A binder for this site on the ribonuclease P protein component of a Clostridiales bacterium has a mixed chemical problem to solve. Helices present greasy and charged side chains close together, while a neighbouring acidic tail offers carboxylates and bare backbone.

Target sequence: MLKTTQTLRWNYEFSRVYKRGKFATGRYLSVHCFKRSPSLKHNQTRIPIDIVRVGFTNGHGRRTAVARNRAKRLLRAAFSVYEPSVKKGYDIVFLMKATVDLPTYQEVEKELGRHLSKLDLLIDGE

Starting nanobody: DVQLQASGGGSVQAGGSLRLSCVASQNTISTMQTGWYRQVPGSQRERVALIVARFTVLAGSVEGRFTISRDNAKNSIYLQMNNLKPEDSAVYYCRAYYGETYWGQGTQVTVSS

This is the structural model for those sequences.
Amino acid sequence: MLKTTQTLRWNYEFSRVYKRGKFATGRYLSVHCFKRSPSLKHNQTRIPIDIVRVGFTNGHGRRTAVARNRAKRLLRAAFSVYEPSVKKGYDIVFLMKATVDLPTYQEVEKELGRHLSKLDLLIDGE
Amino acid sequence: DVQLQASGGGSVQAGGSLRLSCVASQNTISTMQTGWYRQVPGSQRERVALIVARFTVLAGSVEGRFTISRDNAKNSIYLQMNNLKPEDSAVYYCRAYYGETYWGQGTQVTVSS
């Protein structure tokens, strides 16, 4: 991960993204994003606006730890190729759906890019 | 530091085709976000097409008429422009991004009716 990328740690941070953010969804995965205000804090410490924070998770029903870890690895690997192009100042949750068998890496990478683009999360020209 | 050189512009009648090329000076284009932008005098530069990883997207105004592609072996990106219209007339710029933005020199496209 780049130095400007951090991981989401706390359940309330995931809940905030889900409740207050936007999302895009497809066959294999969803992406949820929440634009942070400059005043947002954790334990009275400001969260920098020049970072992106990410979480990787599974939908309900993926039963084994091995399968859950494989799904997260796919999401992380796909995110890594988009990471330099992802806008800062967002909290983003990537969710692999448990309702289908795990897709190939190529399928994850393509769908993740489509969701990032739909949510306007890719850095654009000027 | 990446240098980009765009070419392939010119004059064409409406309904015609052109292919733009953009060559990067370093063998890094496969890892970068790349694309084509266009600008008419007095307006902002607008995105025409984007490639990043396996994802591509085209502006709605050119979807179905333009195709973006990348040839990693030639360190190049291309814009195939078919069924050109007068409103496609602009200076076209290629762009690459990886932490920093790199712009090519513009190439003029002129479509006459």

Numbering runs sequentially along each chain, without an antibody scheme. All structures and outcomes here are computed predictions, untested by experiment. Each variant is built on and compared with the reference, the best design so far.

## Variant 1: position 57

The binder's Val57, in CDR2, only grazes target Ser117. With glutamate in its place, how would the binder fare?

Prediction: Likely better than the reference. Glu57 hydrogen bonds to Ser117, probably because its carboxylate can accept a bond from the hydroxyl, which valine cannot. The edit is carried forward.

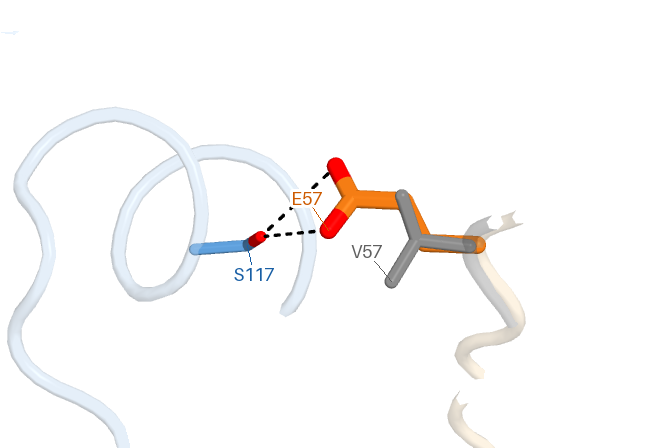
Glutamate in place of Val57 beside Ser117, with the old side chain gray, the new one orange and the target blue. Only one of the repeated predictions is pictured each time, with dashes for its possible hydrogen bonds; the text goes by what most predictions agree on, which may be fewer bonds.

## Variant 2: positions 57 and 95

Glu57 bonds to target Ser117, and Arg95 in CDR3 to the backbone of target Gly125. Does proline in place of Glu57, with asparagine in place of Arg95, bring a gain of affinity?

Prediction: No, modelled affinity falls sharply. Both new residues barely reach those partners. Losing two hydrogen bonds is a plausible cause, though the edits' shares are unknown.

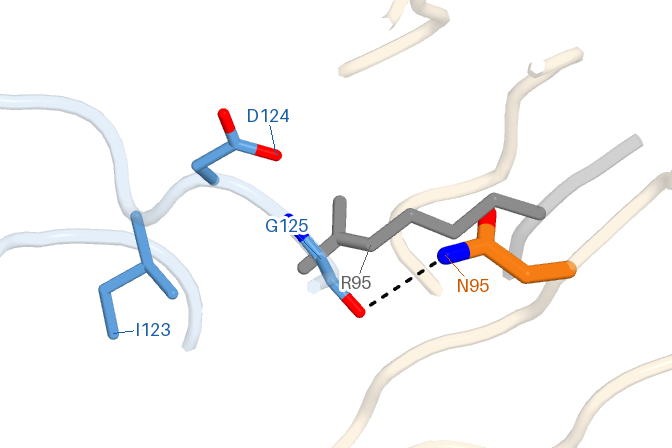
Asparagine in place of Arg95, with target Ile123, Asp124 and Gly125.

## Variant 3: position 30

Ser30, in the binder's CDR1, has no steady target contact. Does aspartate in its place enhance binding?

Prediction: No, it reduces computed binding. Asp30 makes no steady contact either, so the contacts leave this loss unexplained.

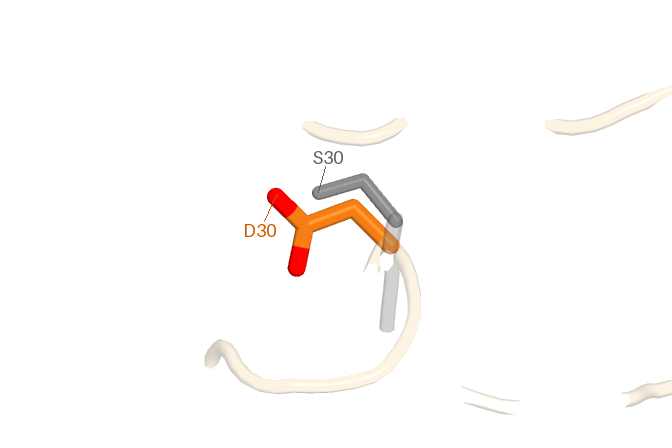
Aspartate in place of Ser30, with no target residue close enough to draw.

## Variant 4: position 54

Arg54, in CDR2, lies against target Gln106 and Glu109, holding the latter through a salt bridge and a backbone hydrogen bond. True or false: aspartate in place of Arg54 would boost affinity.

Prediction: False; expected affinity drops steeply. The binder can no longer be placed with confidence. A negative charge facing Glu109 probably turns attraction into repulsion.

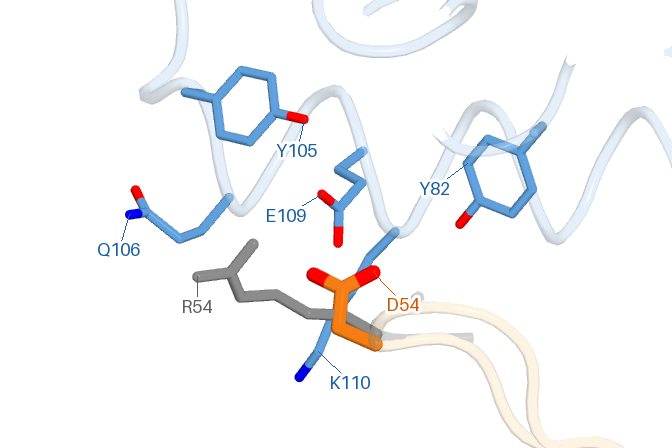
Aspartate in place of Arg54, superimposed on the reference, near target Gln106, Glu109 and Lys110.

## Variant 5: position 101

Thr101, in CDR3, hydrogen bonds to the backbone of target Gly125. Does serine in its place compromise recognition?

Prediction: No, modelled recognition is about the same. Ser101 merely brushes Gly125 and Glu126, suggesting that the lost bond contributes little. The reference keeps threonine.

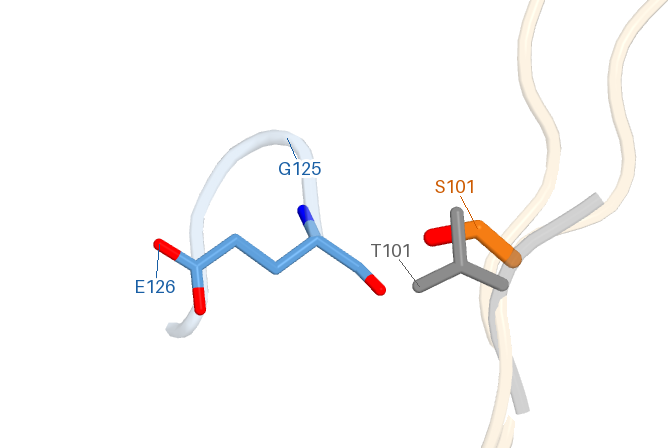
Serine in place of Thr101, with target Gly125 and Glu126.

## Variant 6: position 55

Phe55, in CDR2, nestles against target Tyr82, Gly113, Arg114 and Ser117. With alanine in its place, would the binder hold on more firmly?

Prediction: No, far less firmly in the model, which finds no reliable binding arrangement. Glycine leaves room on the helix surface that a ring can fill and a methyl group presumably cannot.

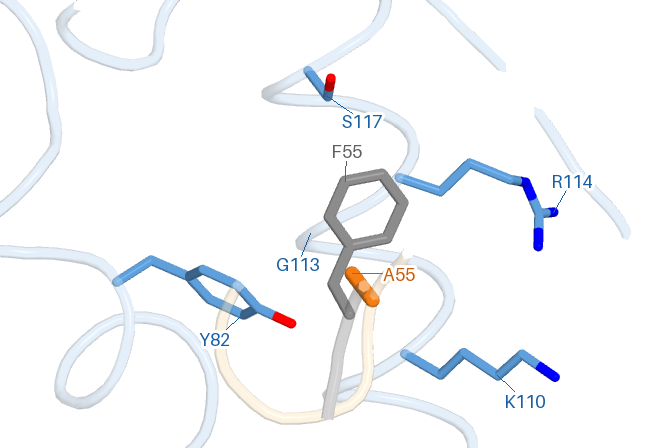
Alanine in place of Phe55, with target Tyr82, Gly113, Arg114 and Ser117.

## Variant 7: positions 33 and 95

Gln33, in CDR1, touches target Ser85 and bonds to the backbone of Ile123, while Arg95 bonds to that of Gly125. How would the binder fare with histidine in place of Gln33 and tyrosine in place of Arg95?

Prediction: Likely worse than the reference. The rings still touch Ser85 and Gly125, but both backbone bonds disappear, as does the binder's Tyr98 contact with target Pro84. Packing seems a poor substitute for these bonds, though neither edit is isolated.

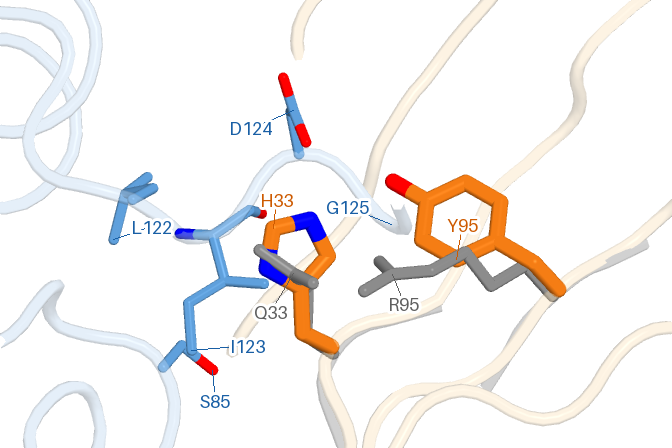
Histidine in place of Gln33 and tyrosine in place of Arg95, with target Ser85, Ile123 and Gly125.

## Variant 8: positions 57 and 98

Glu57 bonds to target Ser117, and Tyr98 in CDR3 rests on target Pro84. Does tyrosine in place of Glu57, with phenylalanine in place of Tyr98, raise affinity?

Prediction: No, computed affinity is much lower. Phe98 keeps the proline contact, whereas Tyr57 hardly meets Ser117. That points toward position 57 without proving it responsible.

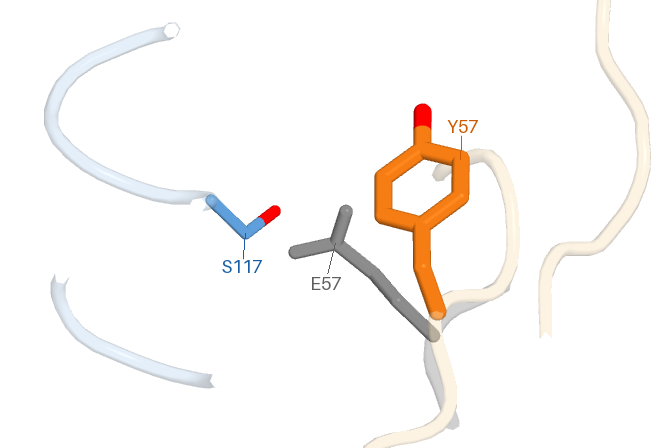
Tyrosine in place of Glu57, with target Ser117.

## Variant 9: positions 57 and 95

Glu57 and Arg95 reach target Ser117 and Gly125, respectively. Is binding enhanced by aspartate in place of Glu57 and lysine in place of Arg95, which preserve both charges?

Prediction: No, predicted binding is reduced. Asp57, one carbon shorter, loses Ser117. Lys95 bonds to the backbone of target Asp124 and Gly125, but the binder's Tyr37 lets go of Gly125. Reach and shape appear to matter beyond charge, at one position or both.

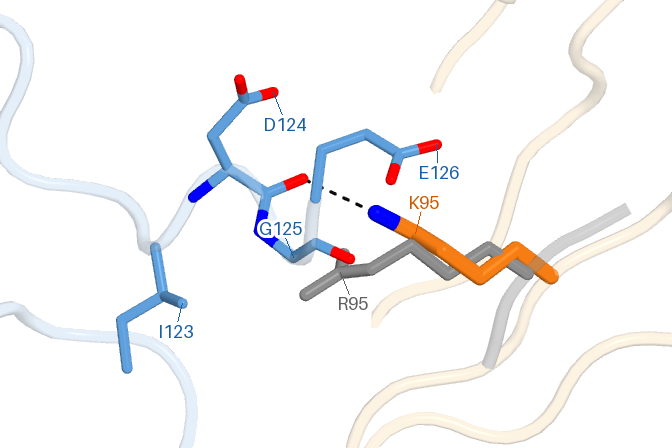
Lysine in place of Arg95, with target Ile123 through Glu126.

## Variant 10: position 54

Arg54 touches target Gln106 and forms a salt bridge with Glu109. True or false: lysine in its place would boost affinity.

Prediction: False; modelled affinity goes down. Lys54 retains packing and the backbone bond to Glu109, but loses the salt bridge and the Gln106 contact. Positive charge alone seems insufficient when the side chain does not pair with the carboxylate.

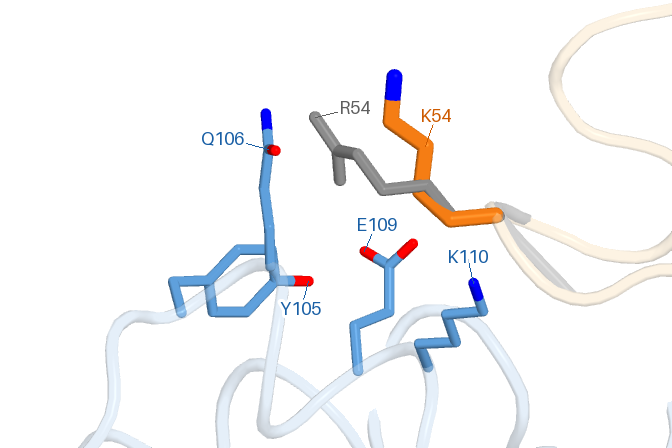
Lysine in place of Arg54, with target Gln106, Glu109 and Lys110.

## Variant 11: positions 52 and 54

Val52, in CDR2, touches target Tyr82, and Arg54 pairs with target Glu109. Do isoleucine in place of Val52 and histidine in place of Arg54 compromise recognition?

Prediction: No, computed recognition improves. Ile52 reaches target Leu122 as well as Tyr82. His54 keeps the backbone bond, hydrogen bonds to Glu109 through its side chain and touches target Lys110. Fuller hydrophobic packing and a well-placed donor may both help, but the credit cannot be divided. Both edits join the reference.

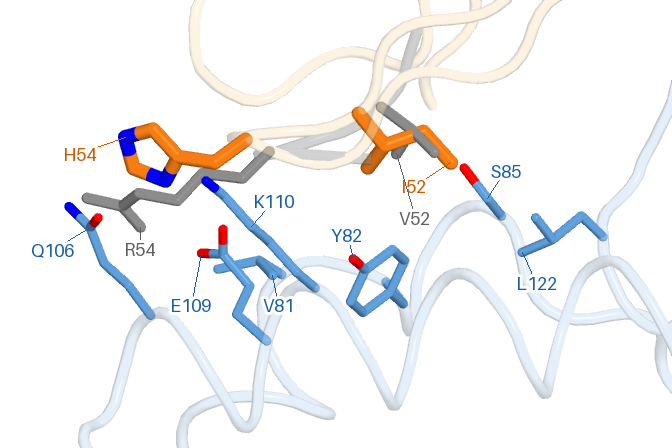
Isoleucine in place of Val52 and histidine in place of Arg54, with target Tyr82, Glu109, Lys110 and Leu122.

## Variant 12: position 55

Phe55 covers the target patch formed by Tyr82, Gly113, Arg114 and Ser117. With glutamine in its place, would the binder grip more firmly?

Prediction: No, the expected grip is far weaker, and the binder's placement becomes uncertain. Together with the alanine result, this suggests that the patch needs a broad nonpolar face, which a flexible amide lacks.

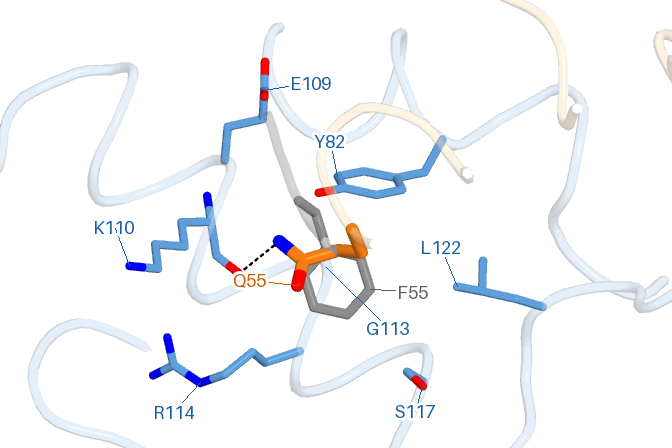
Glutamine in place of Phe55, with target Tyr82, Gly113, Arg114 and Ser117.

## Variant 13: position 98

Tyr98 leans on target Pro84. How would the binder fare with arginine in its place?

Prediction: Likely on par with the reference. Arg98 also lies against Pro84, so this contact apparently needs no aromatic ring. Tyrosine stays.

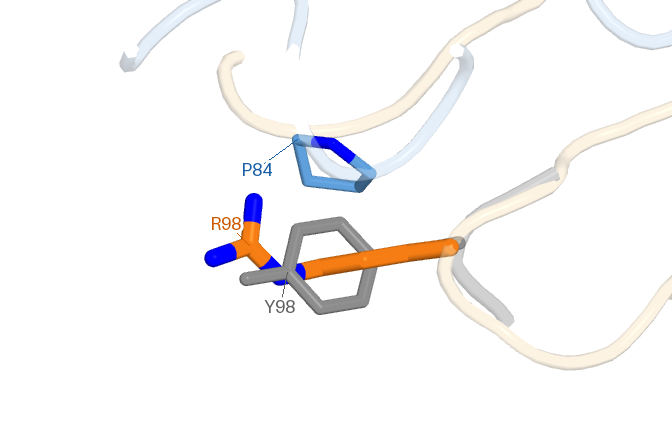
Arginine in place of Tyr98, with target Pro84.

## Variant 14: position 101

In the current reference, Thr101 only skims target Gly125. Is aspartate in its place a gain-of-affinity edit?

Prediction: Yes, modelled affinity improves. Asp101 itself still barely meets Gly125, but the binder's Arg95 gains contact with target Asp124, and its Trp103 with Gly125. The benefit may be indirect, perhaps through settling of CDR3. The edit is kept.

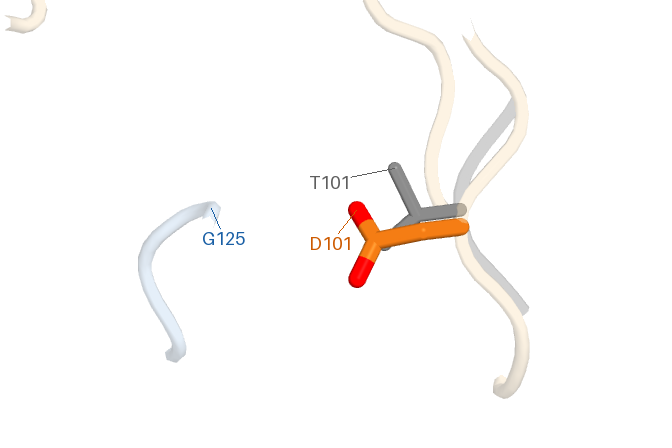
Aspartate in place of Thr101, with target Gly125.

## Variant 15: positions 31 and 95

Thr31, in CDR1, has no steady target contact, while Arg95 lies along target Asp124 and Gly125. Do arginine in place of Thr31 and phenylalanine in place of Arg95 enhance binding?

Prediction: No, computed binding is greatly reduced. The binder docks differently, with Arg31 grazing target Phe23 and Thr25, and Phe95 grazing target Lys118. This pair alone cannot show which edit is responsible.

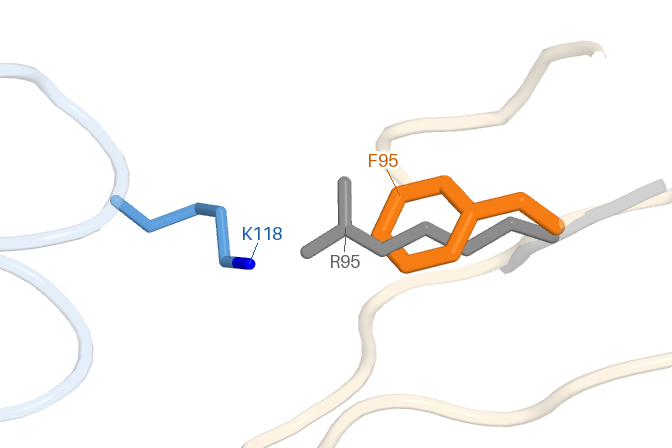
Phenylalanine in place of Arg95, in superimposed models, with target Lys118.

## Variant 16: position 31

Thr31 makes no lasting contact with the target. True or false: arginine in its place, as the only edit, would boost affinity.

Prediction: False; expected affinity stays about level. Arg31 finds no steady partner, and although Arg95 loses its contact with target Asp124, the cost seems negligible. Threonine is retained.

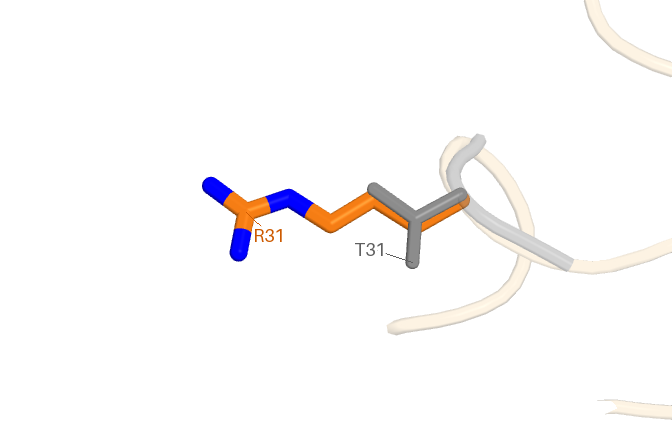
Arginine in place of Thr31, with no target residue close enough to draw.

## Variant 17: position 95

Arg95 sits against target Asp124 and Gly125. Does phenylalanine in its place, on its own, compromise recognition?

Prediction: Yes, modelled recognition is severely compromised. The binder shifts, leaving Phe95 in faint contact with target Lys118. This edit is enough to account for the loss in variant 15, probably because a nonpolar ring offers the acidic tail neither charge nor hydrogen bonds.

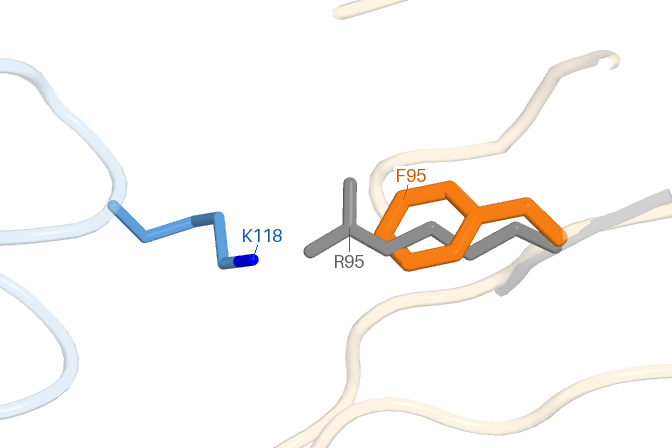
Phenylalanine in place of Arg95, in superimposed models, with target Lys118.

## Variant 18: position 101

Asp101 lightly touches target Gly125. With glycine in its place, would the binder hold on more firmly?

Prediction: No, less firmly in the model. Gly101 has no steady contact, and Arg95 loses target Asp124. That same contact vanishes harmlessly in variant 16, so it is an incomplete explanation; a floppier CDR3 may contribute.

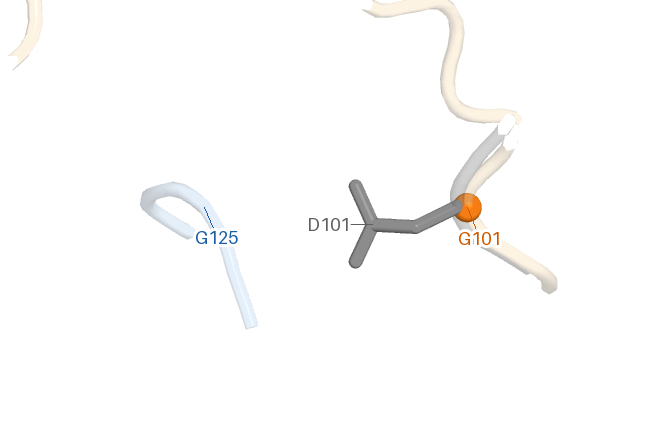
Glycine in place of Asp101, with target Gly125.

## What the target asks of a binder

The best design overall is variant 14, with isoleucine in place of Val52, histidine in place of Arg54, glutamate in place of Val57 and aspartate in place of Thr101. It is predicted to bind far better than the starting nanobody, through a confidently modelled interface.

Final sequence: DVQLQASGGGSVQAGGSLRLSCVASQNTISTMQTGWYRQVPGSQRERVALIIAHFTELAGSVEGRFTISRDNAKNSIYLQMNNLKPEDSAVYYCRAYYGEDYWGQGTQVTVSS

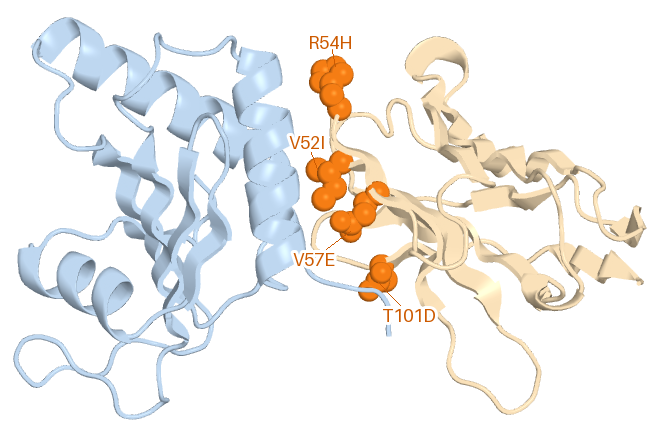
The final complex, with the target pale blue, the binder pale orange and the changed side chains as orange spheres.

On the target's helices, the predictions favor a CDR2 with Phe55 over Gly113 and Tyr82, and Glu57 long enough to bond to Ser117. They also favor, as a pair, hydrophobic Ile52 against Tyr82 and Leu122, and His54 hydrogen bonding to Glu109.

Along the acidic tail, they favor the binder's Arg95 against target Asp124 and Gly125, with Asp101 in apparent support. The binder's Gln33 and Tyr37 bond to the tail's backbone, and its framework Arg45 and Arg47 form salt bridges with target Glu126 and Asp124, though none of these four is tested alone.

Binder positions 31 and 98 tolerate arginine without predicted gain. The predictions argue against a small or polar residue at 55, aspartate or lysine at 54, phenylalanine at 95, glycine at 101 and aspartate at 30.